Engineer: The target is a fungal-type protein kinase domain-containing protein from Sistotremastrum, possibly just one domain of it. How does our 63-residue starting minibinder sit on it?

Target: MAAPSFLRFVTQSDMNQLEPWLGKAHEGSESEVNSIWNAALYQYFVDSSPKQRLIEPEATPFNSRSKIDLALADMQYSSDFVKTPFLVLFEGKSKAGDDWKHAIRQLFDYAVEVTKVQTQKTVWLVGGKGAEVKFWRFVYTDQEQMKAIKWDISKPDSQNPTFEKQTGGPTYKLALNRLEIQKILTYIAGRIA

Starting design: SLAIEAYLSIYLHIKLNDKFSLEDLKDIRALLKYIKKSGDEEAYKKAIEVIEKNEEVAEFLSQ

Predicted structure:
Amino acid sequence: MAAPSFLRFVTQSDMNQLEPWLGKAHEGSESEVNSIWNAALYQYFVDSSPKQRLIEPEATPFNSRSKIDLALADMQYSSDFVKTPFLVLFEGKSKAGDDWKHAIRQLFDYAVEVTKVQTQKTVWLVGGKGAEVKFWRFVYTDQEQMKAIKWDISKPDSQNPTFEKQTGGPTYKLALNRLEIQKILTYIAGRIA
Amino acid sequence: SLAIEAYLSIYLHIKLNDKFSLEDLKDIRALLKYIKKSGDEEAYKKAIEVIEKNEEVAEFLSQ
């Protein structure tokens, strides 16, 4: 299965279509940031998957009062004891909104709540703040549960990222780092396949 | 090709922003080096044209 280009952009005509979307992330509300990421998560994890999946806006895990802006979950068919494993969690902020520290806290807390209960103990985390993006792997059973995902631009053909301390990971930009974002999303798609 | 994607990333980011952080400038430099190493002379020429129209980026890369 061929990996799609992040926010596809192959010609000048495609660029004219893409630029308004990137402008919405750059200068827009949290809702506009979330709409861009809803499209990206759908493209990489729902449209490309043979599994039945949903993106749940304002998702509330397991009777929690917490909610996350977008959650990707598998749909399991059962009448009694279905737990839809959460696989990818996204929290968005406008450029002027809450800082990265707040967004990271929300993602961490939500990841703990879902992985404590569900059988899948790995969940992938995405934060979007305006046109800035960060990625993490969360593993409930690891000593360092939350690690930042980095893609080395000098090795764009690599099939694997590196995992860094949560505080040491890169902040990607939607336009500038399209290659890294594409590679990370493709990698995650392969892990949750 | 990845070289064309790297050029387009440089182009779009410069078009959408008035100011550039040191981190952004370093990333632009890395993308330009990647394009040069790729051997895609047309993508490299286009990237240089975009960079040279922006005084801040051009000055950083001349260092």
């Amino acid at each position: 299965m061929a990996a799609p280009s992040f926010l596809r952009f192959v010609t000048q005509s495609d660029m004219n279509q893409l630029e308004p979307w990137l402008g919405k992330a750059h200068e827009g509300s949290e809702s506009e940031v979330n709409s861009i990421w809803n499209a990206a998560l759908y493209q990489y994890f729902v449209d490309s998957s043979p599994k039945q999946r949903l993106i749940e806006p304002e998702a509330t895990p397991f009777n929690s009062r917490s909610k996350i802006d977008l959650a990707l979950a598998d749909m399991q068919y059962s009448s009694d004891f279905v737990k839809t494993p959460f696989l990818v969690l996204f929290e968005g902020k406008s450029k002027a909104g809450d800082d990265w520290k707040h967004a990271i806290r929300q993602l961490f807390d939500y990841a703990v709540e879902v992985t404590k209960v569900q059988t899948q103990k790995t969940v992938w985390l995405v934060g979007g703040k305006g046109a800035e993006v960060k990625f993490w792997r969360f593993v409930y059973t690891d000593q360092e549960q939350m690690k930042a995902i980095k893609w080395d631009i000098s090795k764009p053909d690599s099939q694997n990222p590196t995992f860094e301390k949560q505080t040491g990971g890169p902040t990607y930009k939607l336009a500038l780092n399209r290659l890294e974002i594409q590679k990370i999303l493709t990698y995650i798609a392969g892990r949750i396949a | 090709s990845l070289a064309i994607e790297a050029y387009l990333s440089i182009y779009l980011h410069i078009k959408l922003n008035d100011k550039f952080s040191l981190e952004d400038l370093k990333d632009i430099r890395a993308l330009l080096k990647y394009i040069k190493k790729s051997g895609d002379e047309e993508a490299y020429k286009k990237a240089i044209e975009v960079i040279e129209k922006n005084e801040e980026v051009a000055e950083f890369l001349s260092q």

Analyst: Every structure and outcome here is computed, and none rests on a binding measurement. The binder's first helix lays L8, Y11 and L12 against a target surface that includes F9, V10, M15 and L22, while its E5 and K15 form salt bridges with target R178 and E19. Its second helix meets target I153, K173, L176 and N177.

Engineer: The first trial is S to D at position 21, a loop serine that grazes target K173. What happens?

Analyst: Predicted binding is unchanged. The aspartate pairs with K173, but binder E23 loses its own bridge to that lysine, so one pairing probably just replaces another. The starting design remains the current lead.

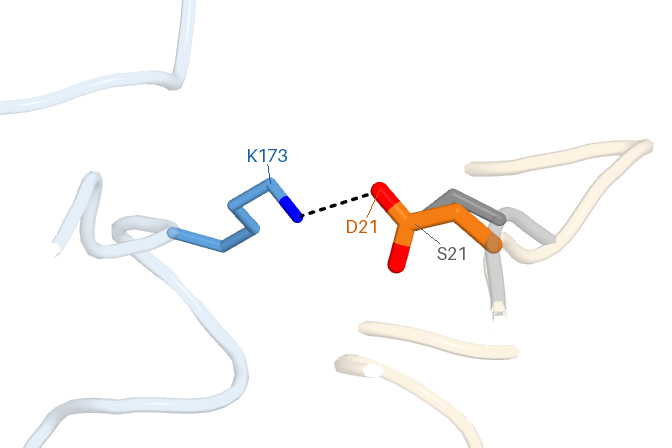
S to D at position 21 beside target K173, with the old side chain gray, the new one orange and the target blue. Here and below, any dashes link polar atoms that lie close in one sampled model; the text goes by what most predictions agree on, which may be fewer bonds.

Engineer: What about N to H at position 17? That loop asparagine hydrogen-bonds to target H26.

Analyst: The variant is expected to bind about as well, and is not kept. Histidine packs against H26 instead, apparently an even trade.

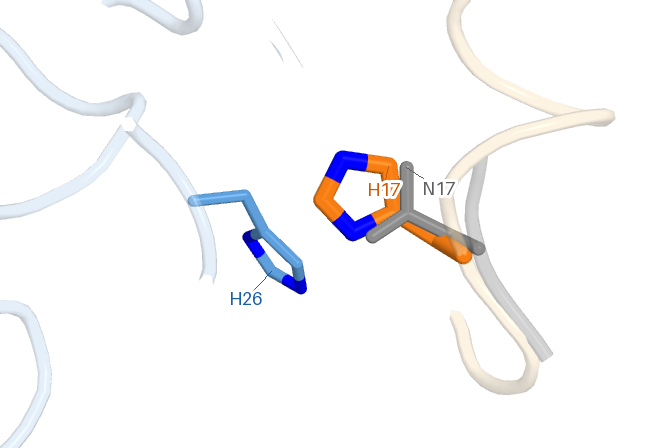
N to H at position 17, with target H26.

Engineer: And E to R at position 23, where the second helix has a salt bridge to target K173?

Analyst: Predicted binding holds level, so the current lead stays. Arginine finds no lasting partner, which suggests this bridge is dispensable, perhaps because binder D24 also pairs with K173.

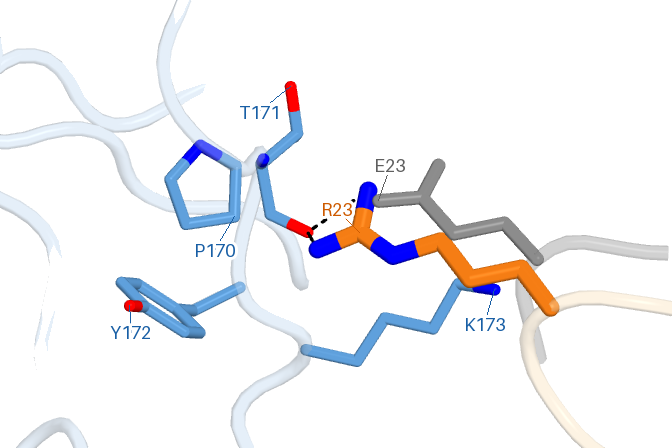
E to R at position 23, with target P170 through K173.

Engineer: Next is H to I at position 13. This first-helix histidine rests against target K173 and L176.

Analyst: That is a poorer predicted binder, and it is dropped. It has no reliable placement on the target, so contacts cannot tell us why.

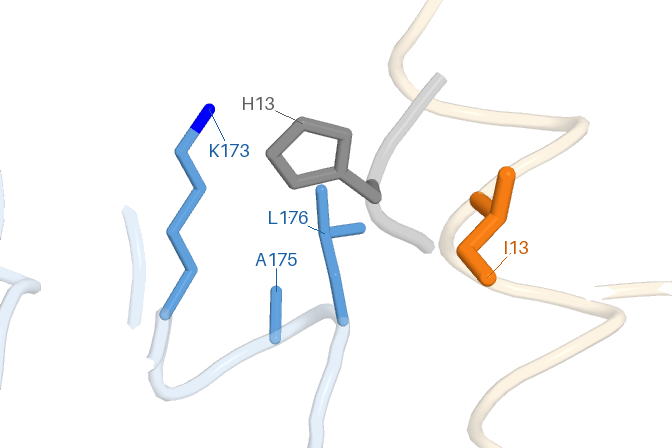
H to I at position 13, with target K173, A175 and L176.

Engineer: Now L to F at position 16, with D to E at position 24. The leucine touches target L22, and the aspartate touches L176 and bridges to K173.

Analyst: Together they leave predicted binding unchanged and are not adopted. Phenylalanine spreads over target E19, L22, G23 and H26, while glutamate holds only L176. The two effects could be small or could cancel.

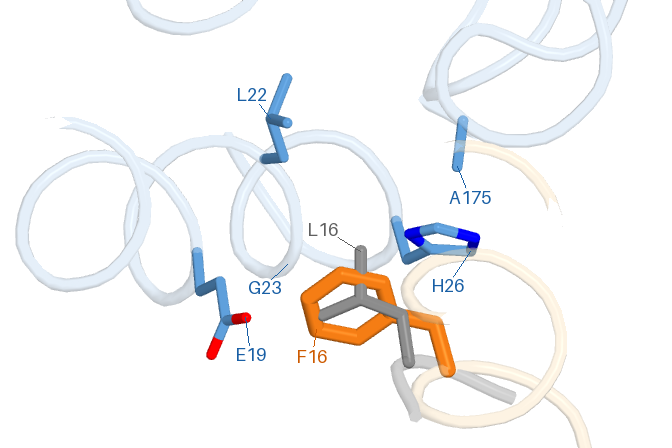
L to F at position 16, with target E19, L22, G23, H26 and A175.

Engineer: Then D to E at position 24 alone, from those same contacts with target K173 and L176?

Analyst: Predicted binding is improved, making this the current lead. Glutamate packs against both residues, though without the salt bridge, and binder L8 gains target T11 and Q12. The longer side chain may seat the helices better. By inference, the phenylalanine was offsetting this gain.

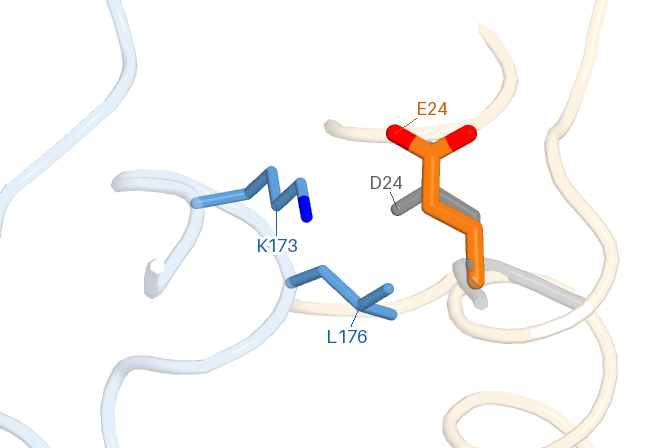
D to E at position 24, with target K173 and L176.

Engineer: How about E to K at position 5, with I to Q at position 28? The glutamate now hydrogen-bonds to target S5 and touches V10, and the isoleucine lies against L176.

Analyst: The pair is expected to be a much weaker binder and is discarded. No dependable binding arrangement emerges. A positive charge near target R178 or the loss of a nonpolar side chain could each be responsible.

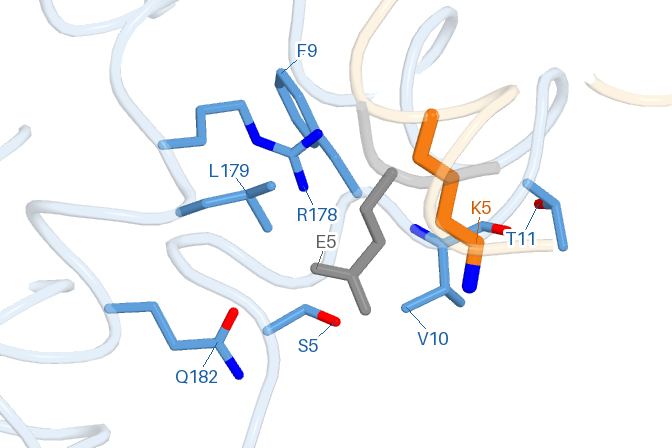
E to K at position 5, overlaid on the earlier design's pose, with target residues including S5, V10 and R178.

Engineer: Take L to D at position 2, with D to M at position 27. The leucine only brushes target L179 and Q182, while the aspartate touches L176 and hydrogen-bonds to N177.

Analyst: These are predicted to stabilize the complex, and both enter the current lead. Binder D2 packs on target L179, hydrogen-bonds to Q182 and bridges to K183. Methionine gives up N177 but offers L176 a nonpolar neighbour, and binder S9 gains hydrogen bonds to the target backbone at L176 and R178. Either mutation could supply the benefit.

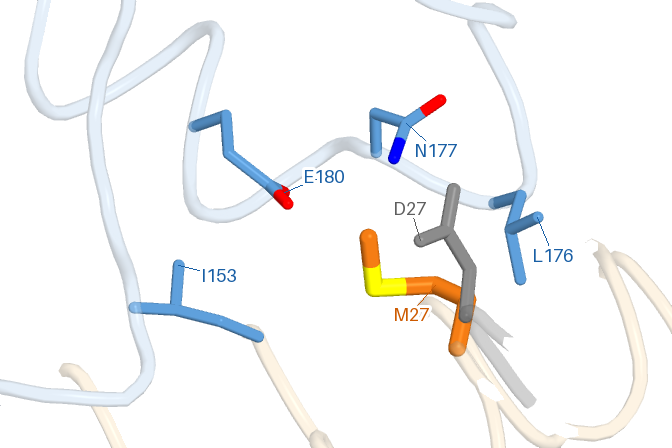
D to M at position 27, with target I153, L176, N177 and E180.

Engineer: What does A to F at position 30 do? This second-helix alanine scarcely reaches target I153.

Analyst: It makes a far better predicted binder and becomes the current lead. The ring packs against target I153 and S154, probably burying surface that alanine is too small to cover. That comes despite losses elsewhere, including binder K15's bridge to target E19.

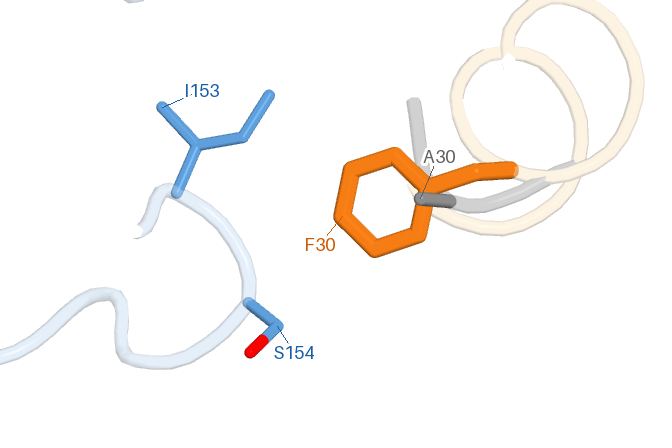
A to F at position 30, with target I153 and S154.

Engineer: Suppose we make E to D at both positions 5 and 24. In the current lead, E5 bridges to target R178, hydrogen-bonds to S5 and touches L179 and Q182. Binder E24 bridges to target K173 and packs against it and L176.

Analyst: Predicted binding is sharply reduced, so both glutamates stay. The salt bridges survive, but packing on target L179 and K173 is lost. Reach seems to matter as well as charge, though the pair does not show which position costs more.

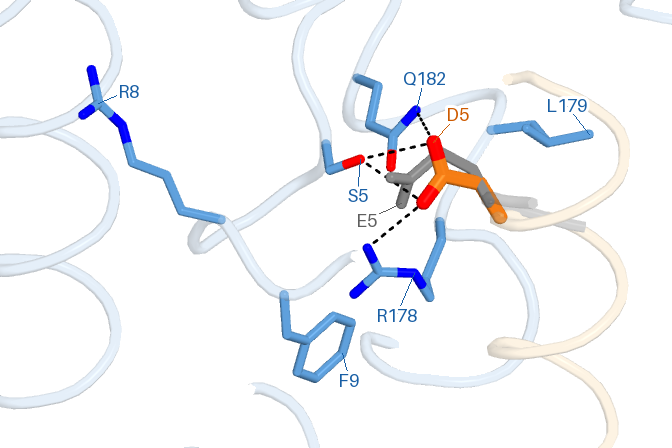
E to D at position 5, with target residues including S5, R178, L179 and Q182.

Engineer: And E to M at position 5, with M to R at position 27? The glutamate has that bridge to target R178, and the methionine lies against I153 and L176.

Analyst: This is predicted to destabilize the complex greatly, and is set aside. Binder M5 packs on target S5, R178 and L179 with no polar bonds. Arginine bridges to target E180 and hydrogen-bonds to the L176 backbone, but leaves I153. The new bonds apparently cannot cover the losses.

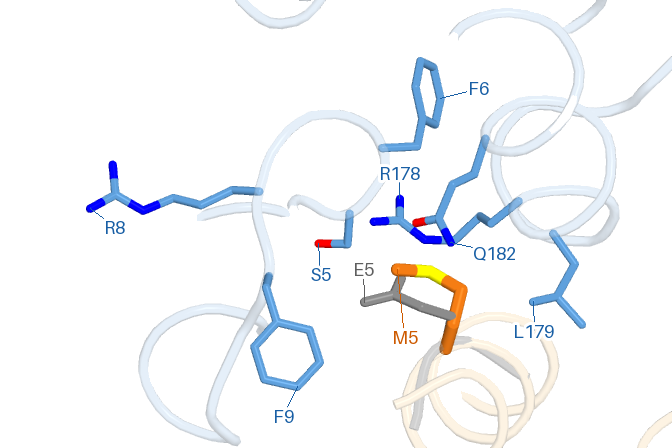
E to M at position 5, with target residues including S5, R178 and L179.

Engineer: Next, E to Q at position 5, with L to Y at position 8. The glutamate pairs with target R178, and the leucine sits against R8, M15 and R178.

Analyst: A much weaker binder is expected, and neither is kept. Glutamine makes a hydrogen bond to R178 in place of the salt bridge, and tyrosine bonds to the target backbone from V10 to Q12. The missing charge may hurt, but so may the bulkier ring.

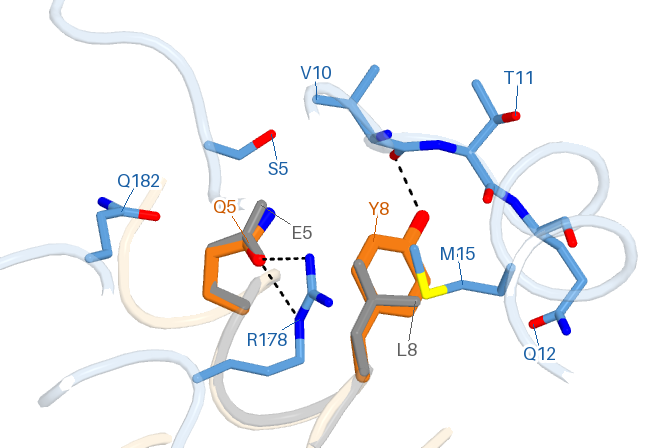
E to Q at position 5 and L to Y at position 8, with target residues including V10, T11, Q12, M15 and R178.

Engineer: What about E to M at position 24, the glutamate that bridges to target K173 and touches L176?

Analyst: Predicted binding is greatly reduced, and the current lead stands. There is no trustworthy model of the bound variant, though methionine plainly cannot offer the lysine an opposite charge.

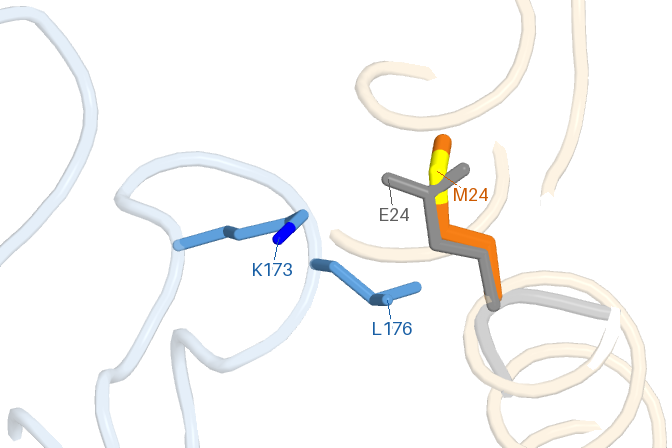
E to M at position 24, overlaid on the earlier design's pose, with target K173 and L176.

Engineer: And E to M at position 5 alone, replacing the partner of target S5 and R178?

Analyst: It is a far poorer predicted binder, also dropped. Methionine packs but makes neither polar bond, and binder S9 loses its backbone bonds to target L176 and R178. This mutation suffices for a large loss, so the earlier pair says little about arginine at position 27.

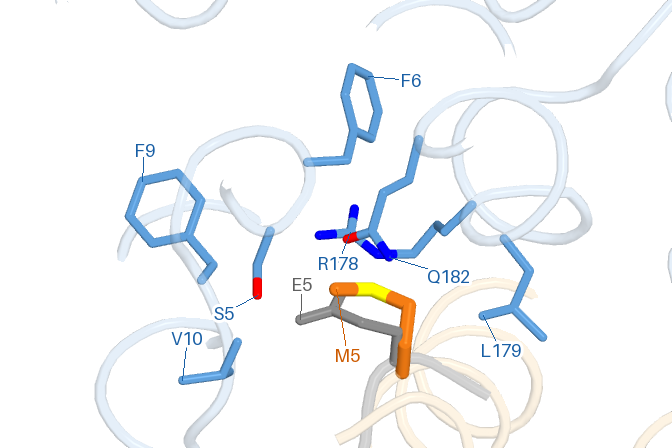
E to M at position 5, with target residues including S5, V10, R178 and L179.

Engineer: How does E to Q at position 24 fare, given the glutamate's contacts with target K173 and L176?

Analyst: It is predicted to destabilize the complex severely, so glutamate stays. Glutamine retains L176 but loses K173. Since the two side chains are nearly the same size, charge is the likely difference.

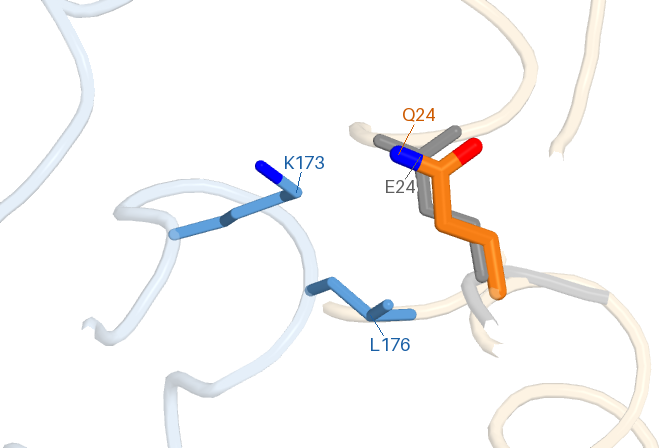
E to Q at position 24, with target K173 and L176.

Engineer: Consider Y to S at position 7, with I to R at position 28. The tyrosine rests on target M15, and the isoleucine now just skims L176.

Analyst: Predicted binding falls a long way, and neither carries forward. The variant has no credible placement. Uncovering M15 or disturbing the binder's own packing could explain it, but the mutations cannot be separated.

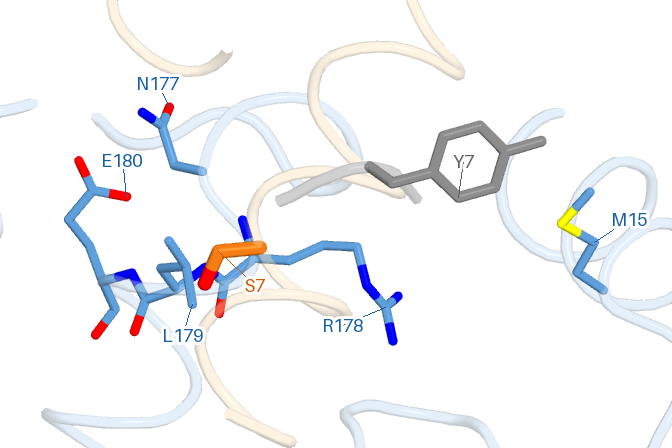
Y to S at position 7, overlaid on the earlier design's pose, with target M15 and N177 through E180.

Engineer: And E to Y at position 5, again replacing the bonds to target S5 and R178?

Analyst: Tyrosine is expected to give a much weaker binder and is not kept. It packs on target L179 and Q182 but loses S5 and R178. Bulk seems no substitute for the carboxylate.

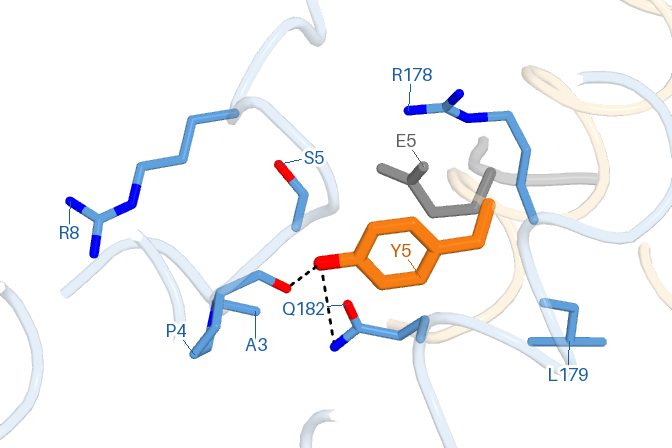
E to Y at position 5, with target residues including S5, R178, L179 and Q182.

Engineer: Which design comes out best overall?

Analyst: The one combining L to D at position 2, D to E at position 24, D to M at position 27 and A to F at position 30. It is a far better predicted binder than the start, with a confidently modelled interface.

Final design: SDAIEAYLSIYLHIKLNDKFSLEELKMIRFLLKYIKKSGDEEAYKKAIEVIEKNEEVAEFLSQ

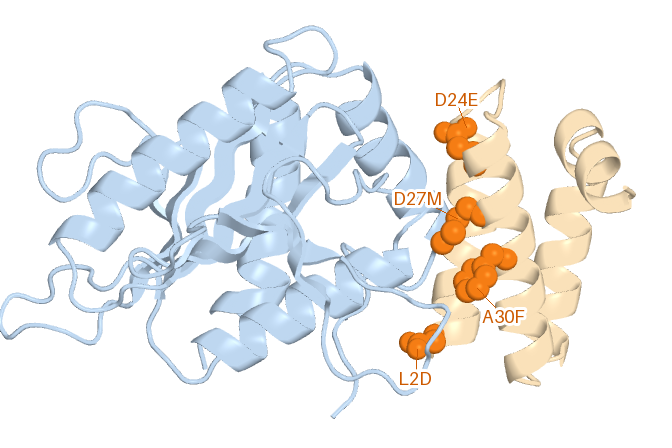
The final complex, with the target pale blue, the binder pale orange and side chains that differ from the start as orange spheres.

Engineer: So what does this target want from a binder?

Analyst: The predictions favor glutamate at binder positions 5 and 24, with the charge and reach to meet target R178 and K173, and a large nonpolar ring at position 30 against I153 and S154. They also favor aspartate at position 2 near target K183 and methionine at position 27 on I153 and L176, though only as a pair.

The modelled interface also uses binder Y7, L8, L12 and L16 to cover the target helix from M15 to L22, with binder S9 bonding to the target backbone and H13 resting on L176. The substitutions at positions 17, 21 and 23 make little predicted difference. The predictions argue against neutralizing either key glutamate, shortening both, or putting isoleucine at position 13. Polar replacements at position 28 are suspect too, though they appear only alongside other mutations.